The target is the bacterial ribonuclease VapC.

Target sequence: MSDVLLDTNILIRYFRRVPGYKELLHQARQMGWVYISVTTRFEIVRGMRDHERELTLNLLDTFEALPVDVEIADRAGEIIRSWRAKGVTLGDMDALIAATALQHNLTLVTANPRHFPIPELTVLASDDNGKITKWTP

Starting minibinder: DLKEKREYLIYLIKKMYKEQFKILKELEERAKDKDQVKKARGIKFEIVEKYAESLEEDEDEEEAIKDAINKINELKDLEGDLEELLKEVKN

The predicted pose of the binder on its target:
């Protein structure tokens, strides 16, 4: 059993009623604590429609939101620098999410596991049916 | 008629949701350890989920009425879970 950090695309698929993603969230809660980054809250709030506001915020409040503090910011920056030296460009949000998961010792759940080629990170990849499996680069 | 019955059932669901959120707020204020917070958040997620599902449109009024009754029963079960957890945090 382990605590998880949900990538933004997991919640987007849940809100879009992608089959299996309701069950994925229930499964994640059975595994342990479910976290999101404040950057994920930002992305969801930015995209929600006005009539969805109350329900969306109430759903987001059921996850522990982790801030991007100085330690996570510095770590994300170093991750980007390290991978750039290897010829790989990581996205800013992906690096921040990865740093959050590493700093808090969380398992990342994502529909885009190839965005996280970081071997120290434990990743569970979700498929189009919401089934999760351990991802190995 | 069926439309009036459906509207009344949705009104009841909204009333239940509002009352259950009052209990949830008290639970979140009183919860003292990580397990109690996790339980409260889990019940909250299910309540919000059932409420959101009850607001989805259904073209068949008879099916919509069946769905609303199901949601009322599910929300009643969740209210029992809330009351049980509230007793635990007050001890």
């Amino acid at each position: 059993m382990s605590d998880v950090l949900l990538d933004t695309n997991i919640l987007i698929r849940y809100f879009r009623r992608v089959p299996g993603y309701k069950e994925l969230l229930h499964q994640a809660r059975q595994m342990g604590w479910v976290y999101i980054s404040v950057t994920t809250r930002f992305e969801i709030v930015r995209g929600m429609r006005d009539h969805e506001r109350e329900l969306t915020l109430n759903l987001l409040d059921t996850f522990e939101a982790l801030p991007v503090d100085v330690e996570i910011a510095d770590r994300a920056g170093e991750i980007i620098r390290s991978w750039r030296a290897k010829g790989v460009t990581l996205g800013d949000m992906d690096a921040l999410i990865a740093a959050t998961a590493l700093q808090h010792n969380l398992t990342l759940v994502t529909a885009n596991p190839r965005h996280f080629p970081i071997p120290e990170l434990t990743v569970l990849a979700s498929d189009d049916n919401g089934k999760i499996t351990k991802w190995t680069p | 008629d069926l439309k009036e019955k459906r509207e009344y059932l949705i009104y009841l669901i909204k009333k239940m949701y509002k009352e259950q959120f009052k209990i949830l707020k008290e639970l979140e204020e009183r919860a003292k350890d990580k397990d109690q917070v996790k339980k409260a958040r889990g019940i909250k997620f299910e309540i919000v989920e059932k409420y959101a599902e009850s607001l989805e449109e259904d073209e068949d009024e008879e099916e919509a009425i069946k769905d609303a009754i199901n949601k009322i029963n599910e929300l009643k079960d969740l209210e029992g879970d809330l009351e049980e957890l509230l007793k635990e945090v007050k001890n």

Every structure here is a computer model, and every gain or loss in binding is a prediction rather than a measurement.

Problem. Phe45, in the binder's second helix, nestles among the target's Tyr14, Leu25, His26, Arg29, Leu59 and Thr62. What does F45Q do?

Solution. The mutation is predicted to be severely damaging, and no reliable bound arrangement emerges. The phenyl ring probably anchors the binder in a largely nonpolar pocket that a smaller, polar glutamine cannot fill.

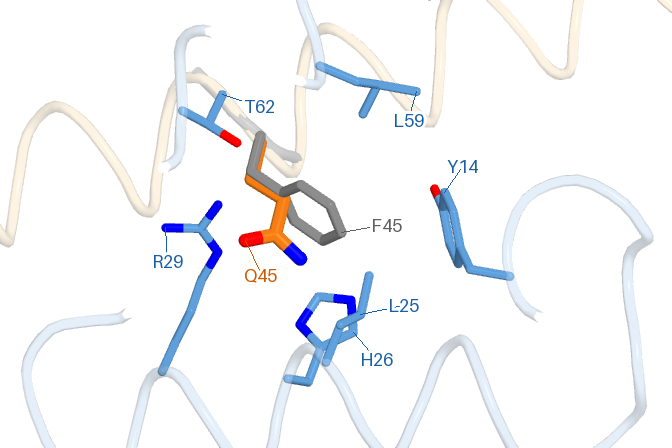
F45Q, overlaid on the baseline pose near target Tyr14, Leu25, His26, Arg29, Leu59 and Thr62, with the old side chain gray, the new one orange and target residues blue. Dashes in these pictures mark polar contacts in a single prediction; the discussion ignores those that don't recur across predictions.

Problem. The binder's Glu49, a turn further along, hydrogen bonds to target Tyr14 and His26 and leans on Lys22. How does E49Y compare?

Solution. It underperforms in silico. Tyrosine rests against Tyr14 and Lys22 but makes neither hydrogen bond. Binder Glu46 picks up a bond to His26, yet this polar patch seems better served with a carboxylate at 49.

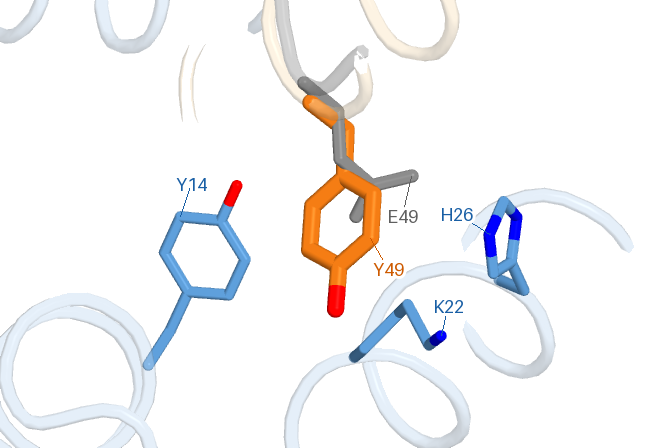
E49Y beside target Tyr14, Lys22 and His26.

Problem. Early in the second helix, binder Lys34 lies against target Trp33. What follows from K34Y?

Solution. The modelled interface deteriorates. Tyrosine keeps the contact and adds a hydrogen bond to Trp33, but binder Arg41 loses its packing on target Thr62. A local gain may have been paid for by a shift nearby.

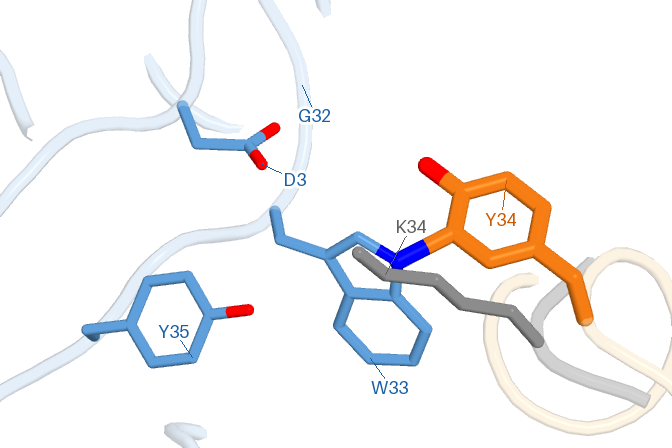
K34Y with target Trp33 and its neighbors.

Problem. In the same helix, binder Glu46 touches target His26, and Glu53 forms a salt bridge with target Lys22. How do E46Y and E53W fare together?

Solution. The result is a predicted loss. Trp53 trades the salt bridge for contact with target Tyr14, Phe15 and Arg17, while Tyr46 finds no lasting partner. Elsewhere, binder Lys18 pairs with target Glu54, but Phe45 slips off target Thr62 and binder Tyr17 loses its hydrogen bond to target Asn58. The bulky rings may disturb the fit, though neither can be blamed individually.

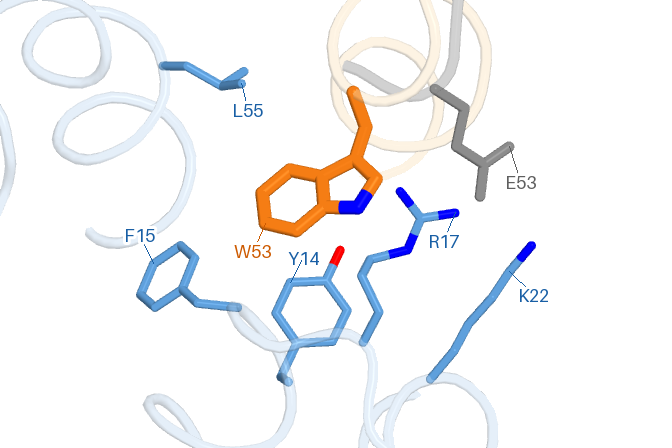
E53W near target Tyr14, Phe15, Arg17 and Lys22.

Problem. Phe21, in the binder's first helix, sits against target Asn58, and Lys38, in the second, grazes target Arg29, Gly32 and Trp33. What is the effect of F21I with K38R?

Solution. The pair is predicted to be tolerated, with no clear gain, so the baseline stays. Ile21 hardly reaches Asn58, whereas Arg38 hydrogen bonds to the backbone of Arg29 and touches Gly32. Either both changes matter little or they offset each other.

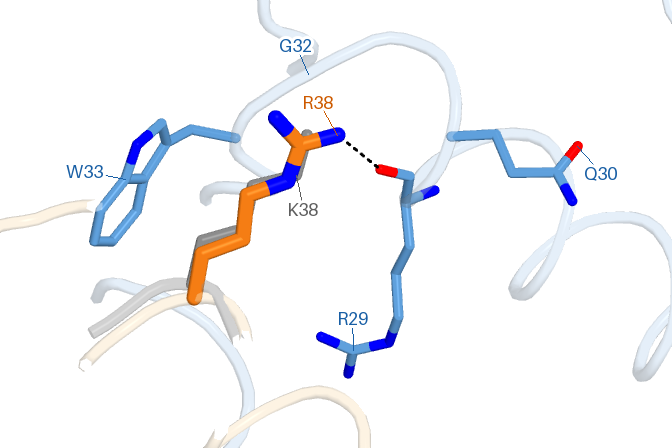
K38R beside target Arg29, Gly32 and Trp33.

Problem. Binder Tyr51, late in the second helix, covers target Leu55, while Glu46 contacts target His26. What happens with E46D and Y51K?

Solution. This mutant underperforms badly in silico. The shorter Asp46 only brushes His26, and Lys51 scarcely meets target Glu54 or Leu55. The salt bridge from binder Glu56 to target Arg17 also disappears, as does binder Tyr17's hydrogen bond. Taking an aromatic cover off a leucine is a plausible cause, but the two mutations are not separated.

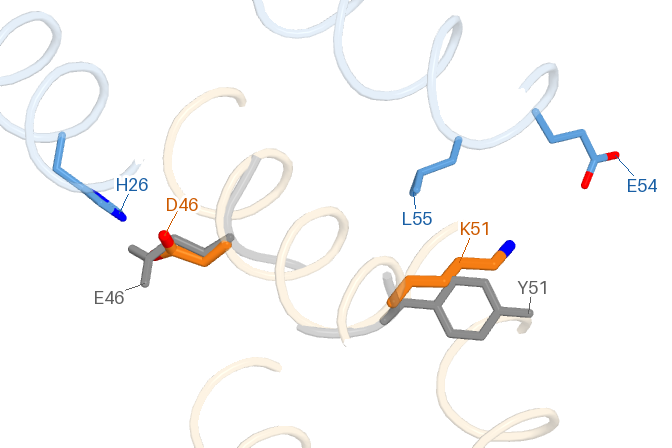
Y51K and E46D with target His26, Glu54 and Leu55.

Problem. Binder Lys34 rests on target Trp33, and Glu59, in a binder loop, has no persistent target contact. How does the combination of K34P and E59K behave?

Solution. The modelled interface holds about level, and the baseline is retained. Pro34 keeps only a glancing contact with Trp33, and Lys59 stays clear of the target. Close packing at 34 appears dispensable, and proline is often accommodated near the start of a helix.

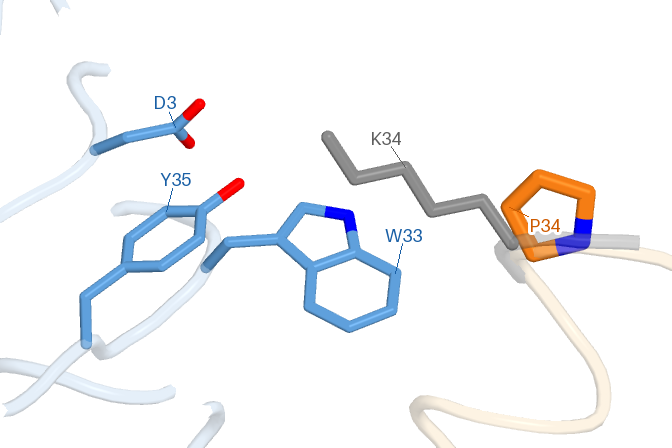
K34P near target Trp33 and Tyr35.

Problem. Arg41, a turn before the binder's Phe45, lies along target Trp33, Thr62 and Glu64, forming a salt bridge with the glutamate. What does R41Y bring?

Solution. It brings a predicted loss. The ring still contacts Trp33 and Thr62, but the link to Glu64 is gone. Packing alone apparently cannot replace the charge pair.

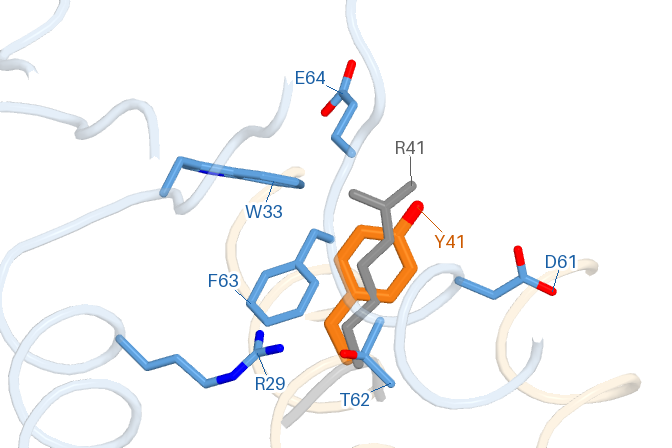
R41Y among target Trp33, Thr62 and Glu64.

Problem. Near the end of the second helix, binder Ala52 touches target Leu55. What comes of A52G?

Solution. The mutant outperforms the baseline in silico and takes its place. Gly52 makes only faint contact with target Arg17 and Leu55, so no new interaction explains the gain. Removing the methyl group may let the helix end settle more comfortably.

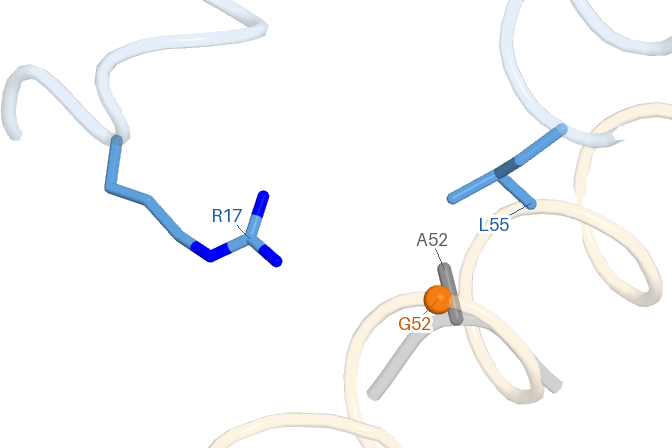
A52G beside target Arg17 and Leu55.

Problem. In the baseline, now carrying Gly52, Val48 of the second helix meets target Leu55, Asn58 and Leu59. How does V48I perform?

Solution. The mutation is predicted to be damaging. Isoleucine touches the same residues, while binder Glu56 loses its packing against target Arg17. Valine may already fill the space, leaving the extra carbon to nudge the helix outward.

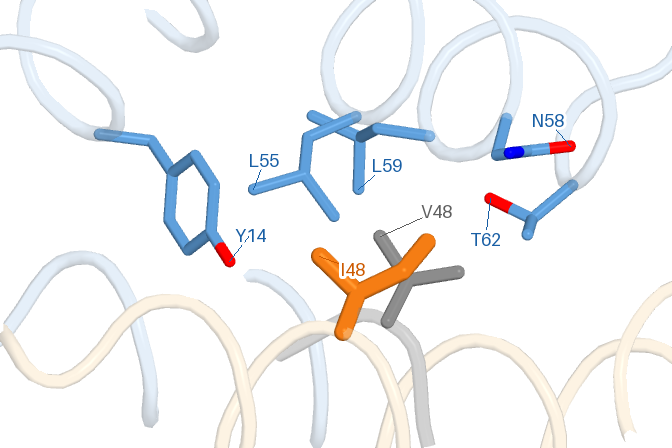
V48I against target Leu55, Asn58 and Leu59.

Problem. Binder Glu49 hydrogen bonds to target Tyr14 and His26, and Gly52 skims target Arg17 and Leu55. What do E49Y and G52K do together?

Solution. The modelled interface deteriorates sharply. Tyr49 again forfeits both hydrogen bonds. Lys52 reaches Leu55 but brings a positive charge close to Arg17. Since E49Y alone cost less on the earlier baseline, repulsion or crowding at 52 probably adds to the harm.

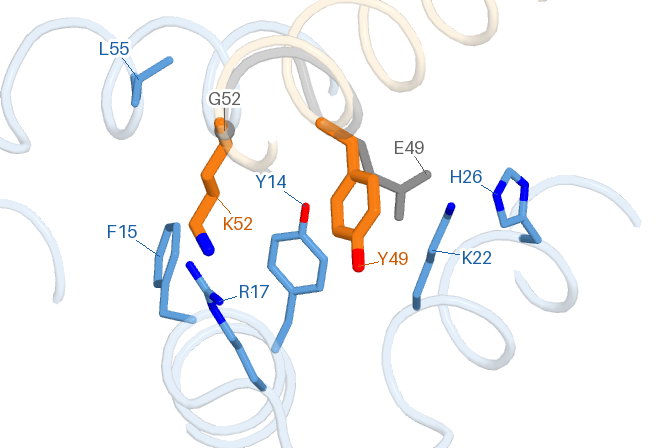
E49Y and G52K near target Tyr14, Arg17, Lys22, His26 and Leu55.

Problem. Lys18, in the binder's first helix, has no consistent contact with the target. Does K18D make a difference?

Solution. It does, underperforming in silico. Asp18 sits near the target's Glu54, and the two negative charges likely repel, even though binder Lys14 now pairs with that glutamate. A position without a firm contact can still feel the target's charge.

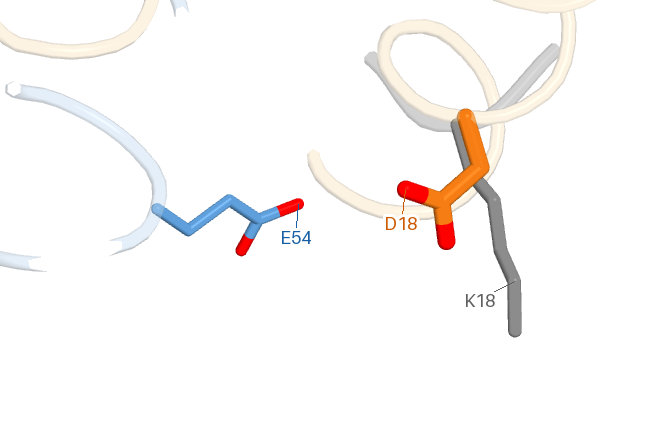
K18D facing target Glu54.

Problem. Binder Arg41 pairs with target Glu64 and contacts Trp33 and Thr62, while Phe45 occupies the pocket by target Leu25 and Leu59. What results from R41T with F45S?

Solution. A large predicted loss results, with no dependable placement of the binder. Short polar side chains can neither fill the pocket nor supply the positive charge. This agrees with the earlier single mutants at both positions, although the share of each is unknown.

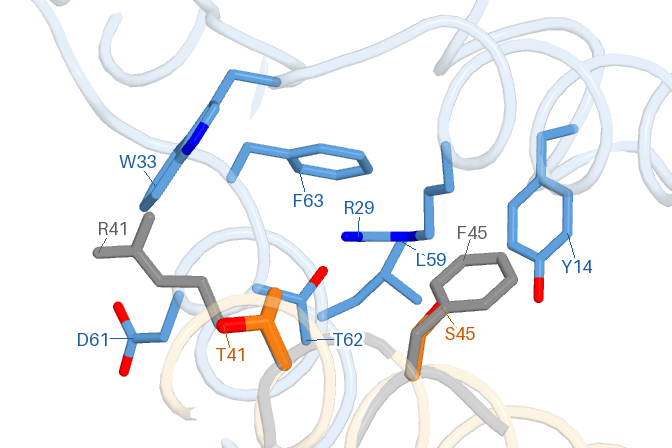
F45S and R41T, overlaid on the baseline pose near target Tyr14, Arg29, Trp33, Leu59 and Thr62.

Problem. Tyr17, in the binder's first helix, hydrogen bonds to target Asn58, and Gly42, in the second, lies just within reach of target Arg29. How does Y17S with G42D compare?

Solution. The pair is predicted to be advantageous, and both mutations enter the baseline. Ser17 has no stable target contact, but Asp42 forms a salt bridge with Arg29. Binder Arg41 gains a backbone hydrogen bond with Arg29, and binder Lys18 settles against target Glu54. Some contacts lapse, including binder Glu49's bond to target Tyr14 and Val48's contact with target Leu55. The new charge pair is an appealing explanation, but neither mutation is tested alone.

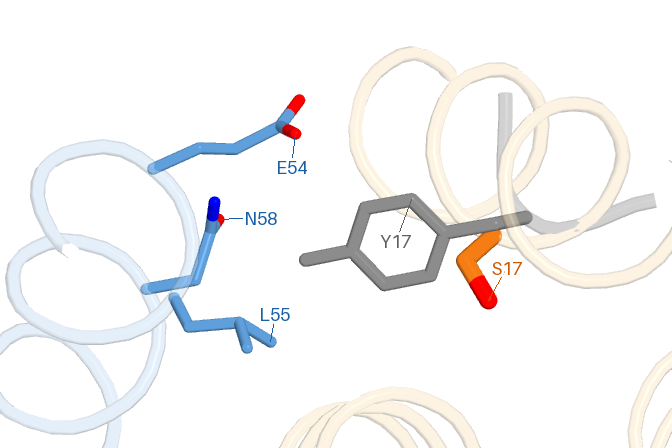
Y17S near target Glu54, Leu55 and Asn58.

Problem. At the end of the second helix, binder Glu53 pairs with target Lys22, and in the following loop Glu56 pairs with target Arg17. What do E53D and E56A change?

Solution. The mutant roughly matches the baseline in silico and is not carried forward. Ala56 still touches Arg17 without a salt bridge, while Asp53 pairs with both Arg17 and Lys22. One well-placed carboxylate seems able to do the work of two.

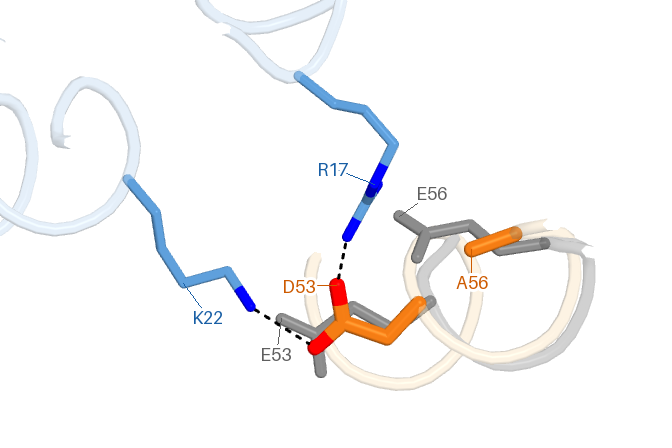
E53D and E56A with target Arg17 and Lys22.

Problem. Binder Arg41 now has a backbone hydrogen bond with target Arg29, packing on Thr62 and a salt bridge to Glu64. Leu78, in the binder's third helix, makes no regular target contact. How do R41L and L78Y fare?

Solution. They are predicted to be highly damaging. Leu41 keeps the backbone bond and touches target Trp33 and Thr62, but cannot pair with Glu64. Binder Lys18 and Lys44 also lose packing on the target. Tyr78 remains off the interface, so any harm from it would be indirect, perhaps through the binder's fold.

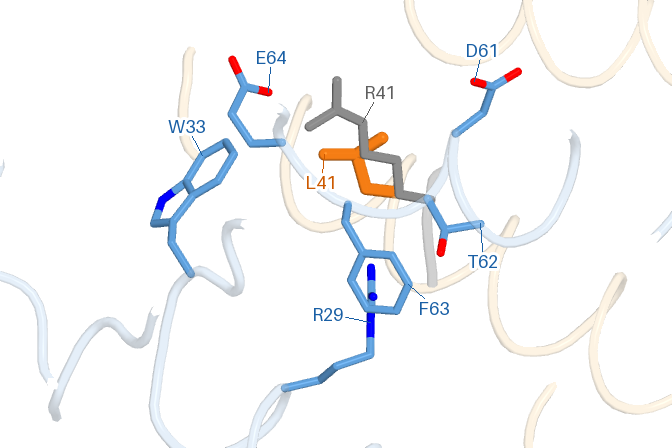
R41L, from the mutant with L78Y, near target Arg29, Trp33, Thr62 and Glu64.

Problem. Binder Arg41 bridges to target Glu64, and Val48 sits against target Asn58 and Leu59. What happens when R41L accompanies V48I?

Solution. The modelled interface worsens, and the baseline stands. Leu41 retains the backbone bond and meets target Trp33, but gives up Glu64 and Thr62. Ile48 gains no new partner, and binder Phe21 loses contact with target Asn58. The missing salt bridge and the bulkier residue at 48 may both contribute.

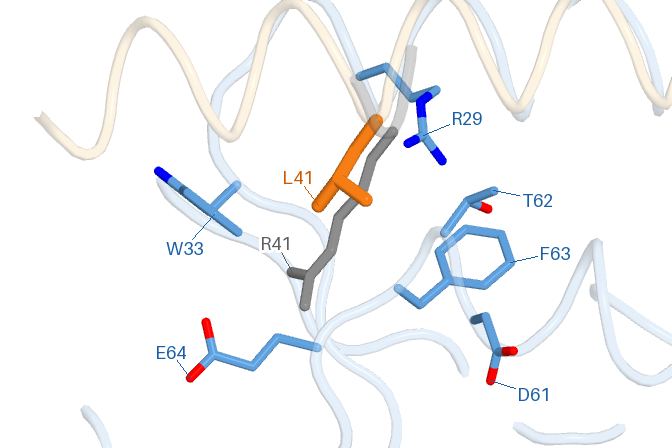
R41L, from the mutant with V48I, near target Arg29, Trp33, Thr62 and Glu64.

The best design carries Y17S, G42D and A52G. It far outperforms the starting binder in silico, and its interface is modelled with confidence.

Final sequence: DLKEKREYLIYLIKKMSKEQFKILKELEERAKDKDQVKKARDIKFEIVEKYGESLEEDEDEEEAIKDAINKINELKDLEGDLEELLKEVKN

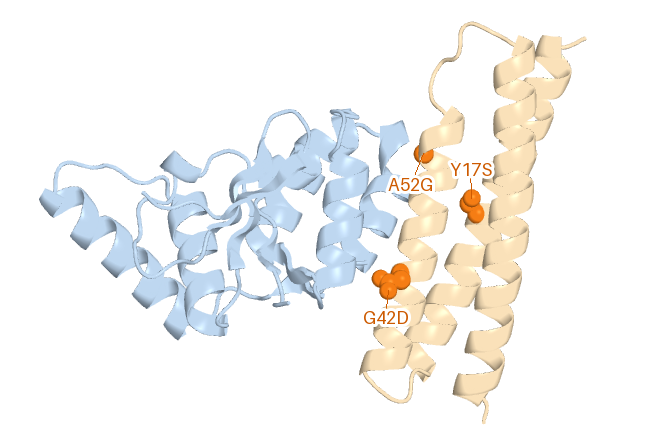
The final complex, with the target pale blue, the binder pale orange and the side chains that differ from the start as orange spheres.

For this target, the predictions favor a helix with a nonpolar center flanked by complementary charges. The center is binder Phe45, in the pocket formed by target Leu25, His26, Arg29, Leu59 and Thr62. Beside it, valine is preferred to isoleucine at 48, and glycine to alanine at 52. Tyr51, covering target Leu55, looks worth keeping, although it was changed only in a pair.

Around this center, the models favor binder Arg41 opposite target Glu64, Glu49 opposite His26, Lys18 opposite Glu54, and acidic residues at 53 or 56 toward Lys22 and Arg17. Asp42 facing target Arg29 is also favored, on evidence shared with Ser17.

The predictions argue against smaller polar residues at 45, uncharged replacements at 41, and like charges near target Glu54 or Arg17. They also discourage adding aromatic rings just to gain contact, since every mutant that introduced one underperformed in silico.